# Mutations in a minibinder against a Marinomonas CENP-V/GFA domain protein

The target is a CENP-V/GFA domain-containing protein from Marinomonas piezotolerans, possibly one domain of it: MVTASLFNMMFIIYYILLKMKLFINGGFSMSRYQTSCLCGKVQCSFTLPAAAVVQCHCEHCRRMQGSDYSTWVAVNADQFSIDAGAEHIRDYHFNDRSSKSFCSCCGTSVFGVNGKHFAHHKVLPLGVVKNYSSELKPMVQVYTEDKAEWVHLHEDVPIYNPEK

The starting design is a 64-residue minibinder: MAEEIAEIGRLLIKLAKLFAMWQAYPGNPEKAGARERLREELNPLIDKLQEKTEEVMEKIIRNQ

The predicted pose of the binder on its target:
Amino acid sequence: MVTASLFNMMFIIYYILLKMKLFINGGFSMSRYQTSCLCGKVQCSFTLPAAAVVQCHCEHCRRMQGSDYSTWVAVNADQFSIDAGAEHIRDYHFNDRSSKSFCSCCGTSVFGVNGKHFAHHKVLPLGVVKNYSSELKPMVQVYTEDKAEWVHLHEDVPIYNPEK
Amino acid sequence: MAEEIAEIGRLLIKLAKLFAMWQAYPGNPEKAGARERLREELNPLIDKLQEKTEEVMEKIIRNQ
Repeated sequence: MVTASLFNMMFIIYYILLKMKLFINGGFSMSRYQTSCLCGKVQCSFTLPAAAVVQCHCEHCRRMQGSDYSTWVAVNADQFSIDAGAEHIRDYHFNDRSSKSFCSCCGTSVFGVNGKHFAHHKVLPLGVVKNYSSELKPMVQVYTEDKAEWVHLHEDVPIYNPEK
Repeated sequence: MAEEIAEIGRLLIKLAKLFAMWQAYPGNPEKAGARERLREELNPLIDKLQEKTEEVMEKIIRNQ
């Protein structure tokens, strides 16, 4: 618990430093990433910098996405837009502060909210991004004790495994 | 680890002072040189802080 709190504090400091560097260097990212559900009815977009890009191996995320692991892009809510198909979005609430939003037509999870760790942010599954780049490379790998045995971790990306 | 965290703290204080100075200089073309020189100090400091925070995170992971 103490080491988990220290890790979170270091990660927050790292994030602030990243944003400050972009600000002082006049680096306005013109990249706007487009996302889509499978059927195309729900369209969203976001800009960088991301607060975090997290590769998660926990059972919850694996079950939620139907995958052996998933990668999430966390951006501030003011960097995110629902561009089409808002009427097709449905929510599933895990609790009062966390949810997933999905297309009612095709079932694709398109974004979510993690109010515990990313207040005022949207978290997006990397897989709905149409044109990804190295800018979306994972910054941290989490809950690797739940990792599928065939999956190889990125050696140059930190691993963080707090108690569940 | 205590020394590493203390060094990060000292560097953050230095960063806050330099950033405040940089913020105090508007985007005035006549003042661009002073602002540019402050930016040249800020960038290596930010890089060093990022490196040190990464080192602490890696040590925490290694000691789990």

The starting site is a largely hydrophobic helical stretch of the target, from T3 to N25. The binder's second helix runs along it, and its first helix adds contacts, chiefly around target M20, F23 and I24. All structures and changes in binding described here come from computation, not measurement. Each design is made from and compared with the current lead, initially the starting design. Mutations always refer to binder residues.

## 1. A24->S, L42->M and T53->I

With A24->S, L42->M and T53->I, the binder is expected to bind more tightly. In the second helix, I53 keeps the threonine's contacts with target M10 and I13 and adds Y14, while M42 rests on target I24 as leucine did. Position 24, in the first helix, has no steady contact before or after. The pose shifts, and binder M57 loses target Y14.

Replacing a hydroxyl-bearing side chain with a nonpolar one plausibly suits this surface, but no single mutation can be credited. All three carry forward.

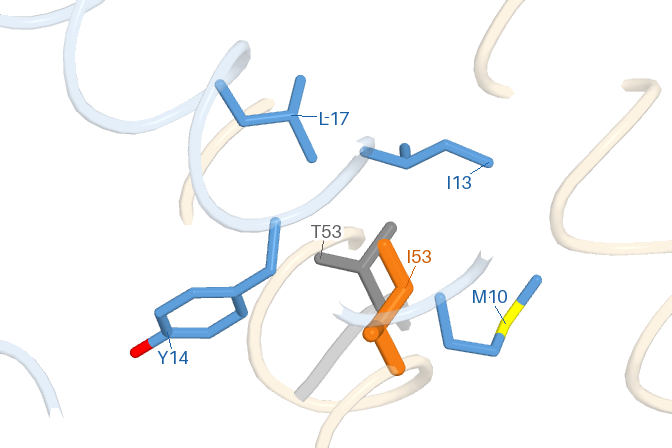
T53->I beside target M10, I13, Y14 and L17, with the old side chain in gray, the new one in orange and target residues in blue. Throughout, dashed lines are the polar contacts of just the one model drawn; the description keeps to bonds found in a majority of the models.

## 2. F19->L, N43->F and Q50->F

The predicted effect of F19->L, N43->F and Q50->F is strongly unfavorable. In the current lead, binder F19 covers target M20, F23 and I24, N43 hydrogen-bonds to target N25, and Q50 lies against target Y14 and L17. The variant cannot be placed reliably. A lost ring, a lost hydrogen bond or added bulk could each be responsible, and none of the mutations is kept.

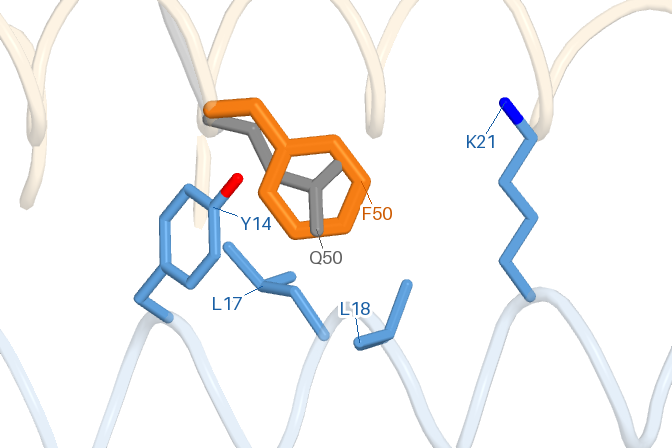
Q50->F near target Y14, L17, L18 and K21, with the variant laid onto the earlier pose.

## 3. I5->V

Versus the current lead, the I5->V variant is probably about as good a binder. Both side chains touch target L6 from the first helix, so isoleucine's extra carbon appears dispensable. The lead is unchanged.

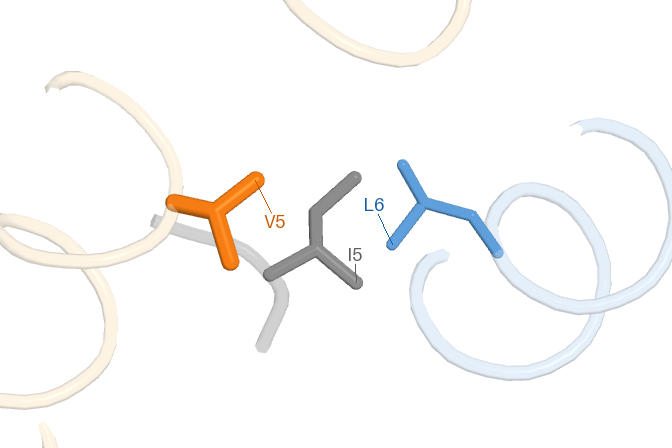
I5->V beside target L6.

## 4. M42->F

Predicted binding by the M42->F variant trails that of the current lead. Methionine sits against target I24, whereas the phenylalanine variant yields no trustworthy pose. A rigid ring may fit poorly where leucine and methionine are both accommodated. M42 stays.

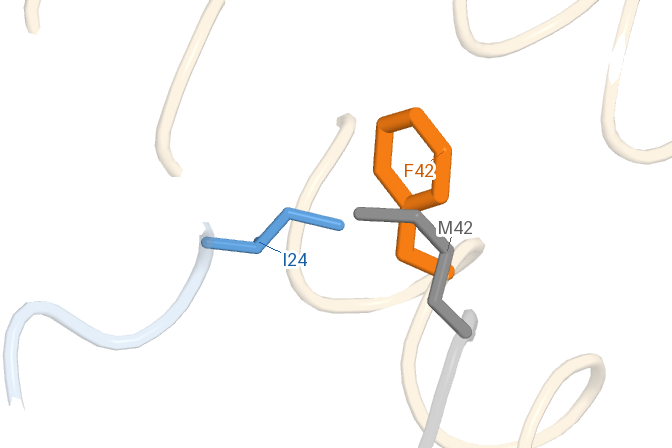
M42->F beside target I24.

## 5. E54->I

With E54->I, the binder is expected to bind about as tightly. The glutamate, in the second helix, both touches target Y14 and hydrogen-bonds to it, while isoleucine only touches it. The hydrogen bond may be worth little, or nonpolar contact may compensate. E54 stays.

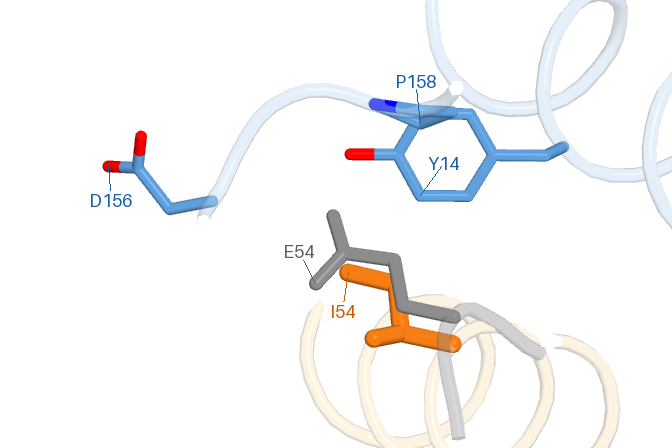
E54->I with target Y14, D156 and P158.

## 6. I5->V, Q50->L and E55->R

The computed effect of I5->V, Q50->L and E55->R is favorable. L50 keeps the glutamine's contacts with target Y14 and L17 and also reaches L18. V5 still touches target L6, and position 55 has no steady partner with either charge. Elsewhere, binder L12 gains target L17, and binder M57 regains Y14.

Since I5->V alone was about neutral, leucine in a hydrophobic patch is a plausible cause, although the charge reversal at 55 may contribute. All three mutations carry forward.

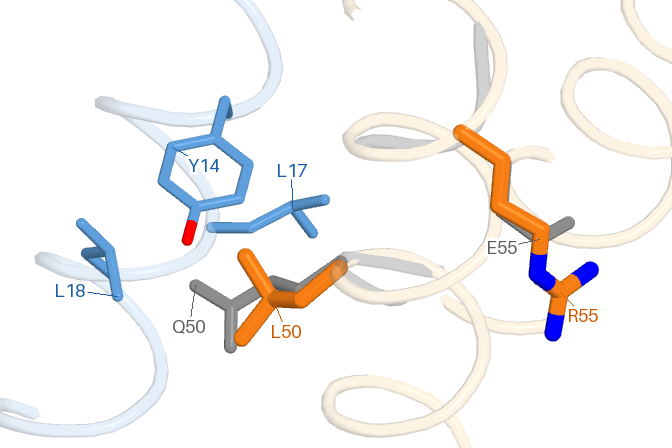
Q50->L and E55->R with target Y14, L17 and L18, the old binder laid onto the new pose.

## 7. L15->R

Versus the current lead, the L15->R variant is probably the stronger binder. Leucine, in the first helix, lay against target M20; arginine instead hydrogen-bonds to the backbone of target A51. The pose shifts and the first helix engages a second patch, with binder V5, R10 and L12 meeting target P158, Y160 and V140, respectively. Binder I46 loses target M20.

Arginine's long side chain can donate hydrogen bonds to a backbone carbonyl, and here it may support a pose with a broader interface. R15 joins the lead.

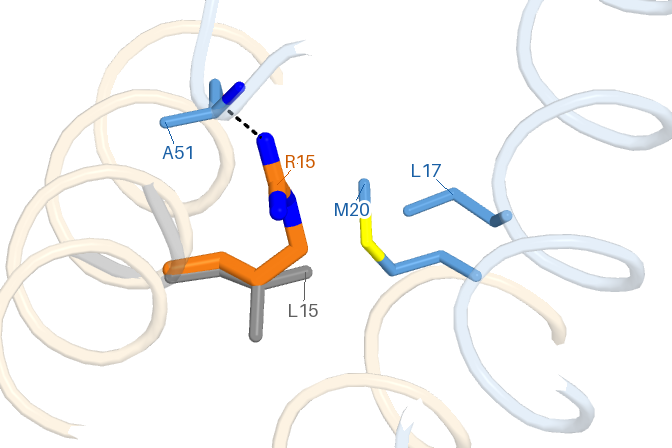
L15->R with target L17, M20 and A51, the old binder laid onto the new pose.

## 8. P26->K

Predicted binding by the P26->K variant surpasses that of the current lead. The proline, in the loop between the binder's helices, had no steady partner, but lysine forms a salt bridge with target D78. Binder F19 also gains target P49, while binder Q23 loses a hydrogen bond to target H121. The new charge pair probably helps, though removing proline may also free the loop. K26 is kept.

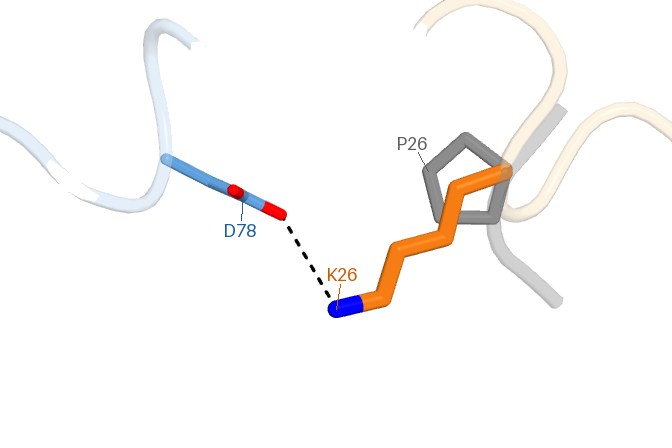
P26->K beside target D78.

## 9. G9->W, R15->M and A16->I

With G9->W, R15->M and A16->I, the binder is expected to bind less tightly. In the first helix, G9 only grazed target V140, P158 and Y160, and A16 only grazed target A51, A52 and F118. Neither larger replacement finds a steady contact. M15 gives up the hydrogen bond to target A51 and settles on target M20, which binder I46 also regains. Binder M1, V5 and R10 lose target L6, P158 and Y160, respectively.

Added bulk may hold the helix away from the second patch, but its effect cannot be separated from the loss of arginine. All three mutations are dropped.

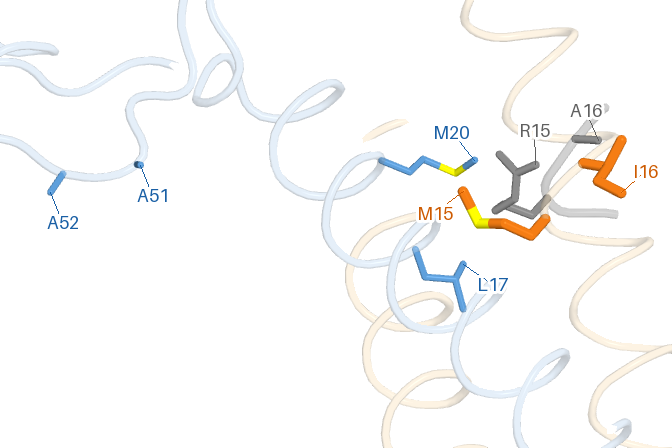
R15->M and A16->I with target L17, M20, A51 and A52.

## 10. F19->Y

The predicted effect of F19->Y is roughly neutral. Tyrosine keeps the ring's contacts with target M20, F23, I24 and A51, and trades packing against target P49 for a hydrogen bond to its backbone. The cost of removing water from the hydroxyl may offset that bond. F19 stays.

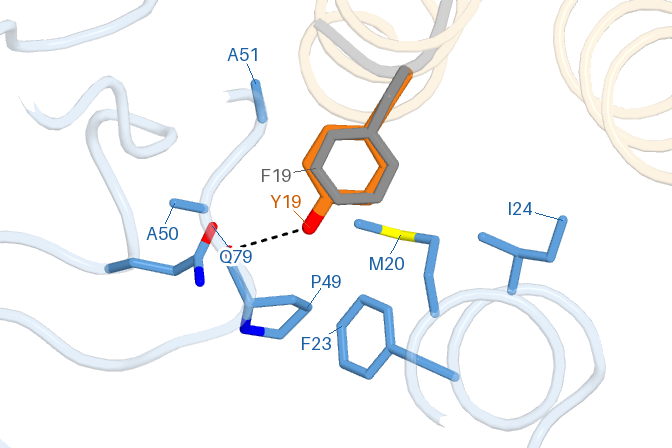
F19->Y among target M20, F23, I24, P49, A50, A51 and Q79.

## 11. D47->Y

Versus the current lead, the D47->Y variant is probably the weaker binder. The aspartate, in the second helix, forms a salt bridge with target K21, whereas tyrosine makes no steady contact. Binder R15 gains target M20, but this apparently does not make up for the lost charge pair. The mutation is dropped.

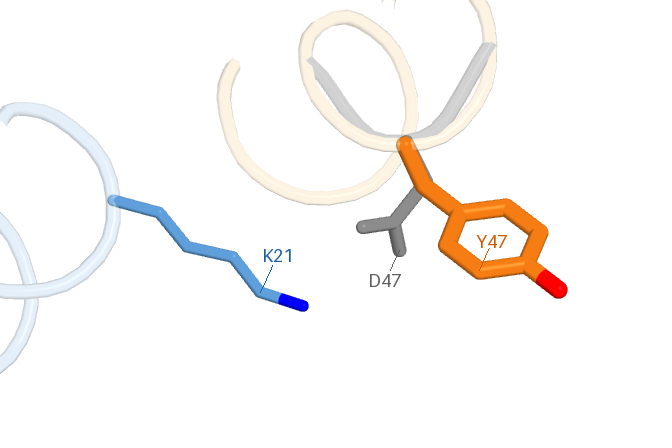
D47->Y beside target K21.

## 12. I46->M

Predicted binding by the I46->M variant falls below that of the current lead. Isoleucine, in the second helix, rests on target L17 and K21. Methionine keeps K21 but exchanges L17 for target M20 and I24, while binder R15 and Q23 gain target M20 and F23, respectively. The added contacts do not explain the decline; a compact, branched side chain against L17 may simply fit better. I46 stays.

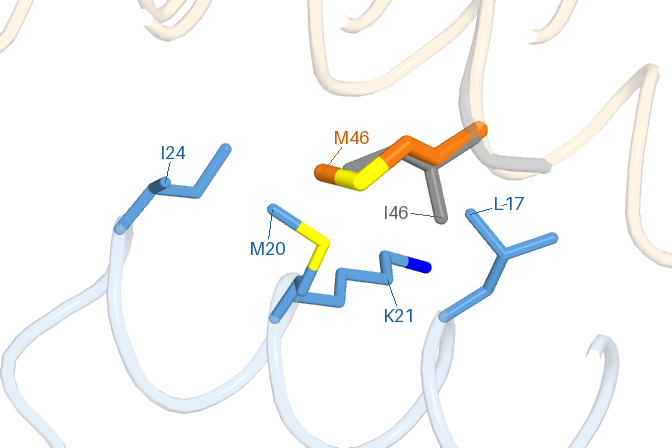
I46->M among target L17, M20, K21 and I24.

## 13. R15->K

With R15->K, the binder is expected to bind less tightly. Lysine retains the positive charge and the hydrogen bond to the target A51 backbone, and it also touches target M20. Charge and that bond therefore seem insufficient, and arginine's longer reach or flat guanidinium group may matter. R15 stays.

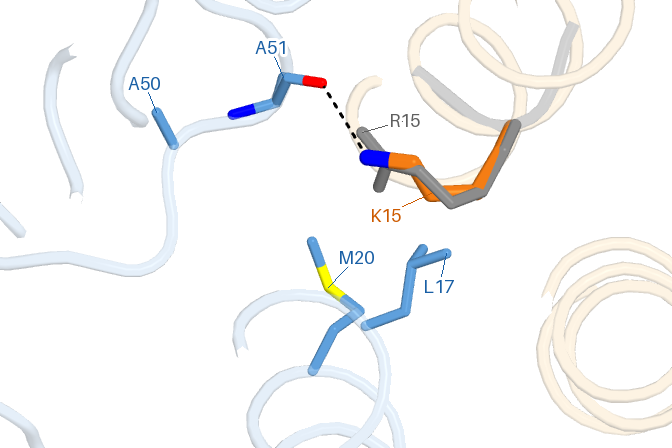
R15->K with target L17, M20, A50 and A51.

## 14. I60->V

The computed effect of I60->V is negligible. Near the end of the second helix, valine touches target T3, L6 and F7 just as isoleucine does, and binder V56 gains target L6. Either branched side chain appears adequate, and the lead keeps I60.

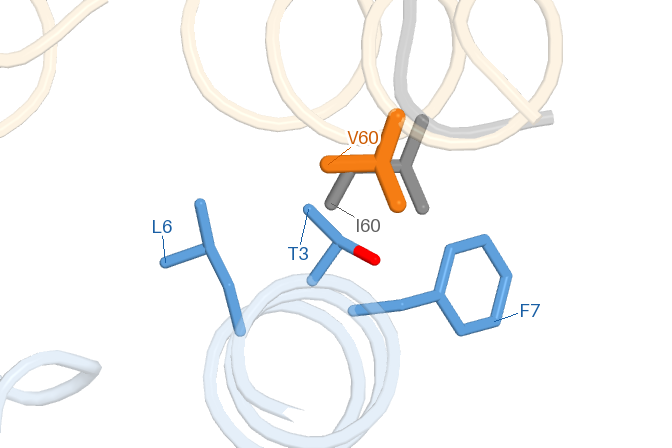
I60->V beside target T3, L6 and F7.

## 15. R15->Y

Versus the current lead, the R15->Y variant is probably a much weaker binder. Tyrosine lies against target M20 and makes no hydrogen bond to target A51. Binder V5, R10 and L12 lose target P158, Y160 and V140, the contacts that arrived with arginine. The bulky ring may be incompatible with seating the first helix on that patch. R15 stays.

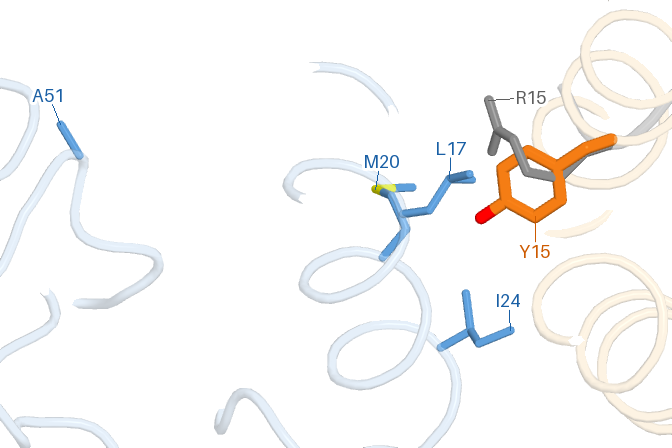
R15->Y with target L17, M20, I24 and A51.

## 16. D47->E

Predicted binding by the D47->E variant exceeds that of the current lead. Glutamate preserves the salt bridge with target K21 and also packs against that lysine. Its extra methylene probably improves reach, and glutamate generally suits a helix better than aspartate. E47 is kept.

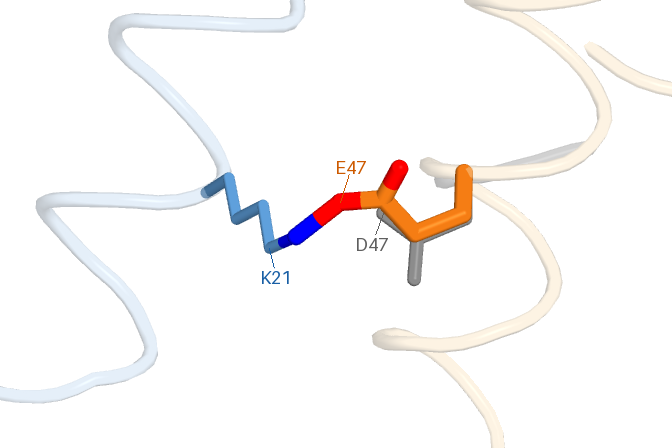
D47->E beside target K21.

## What the target wants from a binder

Design 16 is the best overall, with a confidently modelled interface and far better predicted binding than the start. It carries I5->V, L15->R, A24->S, P26->K, L42->M, D47->E, Q50->L, T53->I and E55->R.

Its sequence is: MAEEVAEIGRLLIKRAKLFAMWQSYKGNPEKAGARERLREEMNPLIEKLLEKIERVMEKIIRNQ

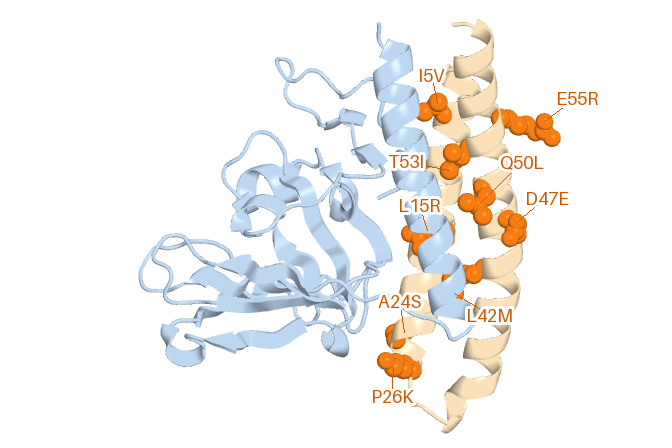
The final complex, with the target in pale blue, the binder in pale orange and side chains that differ from the start as orange spheres.

The predictions favor an aliphatic face on the binder's second helix. M42, I46, L50, I53, M57 and I60, with their neighbors, cover the target's hydrophobic stretch from I24 back to T3, although the mutations at 42, 50 and 53 improved predicted binding only in combinations. On the first helix, an aromatic ring at 19, either phenylalanine or tyrosine, covers target M20, F23 and I24. Binder positions 5 and 60 accept isoleucine or valine, and 54 accepts glutamate or isoleucine.

The favored polar residues have specific partners: arginine at binder position 15 for the target A51 backbone, lysine at 26 for target D78, and glutamate at 47 for target K21. Arginine at 15 also accompanies the first helix's contact with target V140, P158 and Y160.

The predictions disfavor tyrosine or lysine at binder position 15, phenylalanine at 42, methionine at 46 and tyrosine at 47. Larger side chains at 9 and 16, leucine at 19 and phenylalanine at 43 or 50 warrant caution, but were tried only alongside other mutations.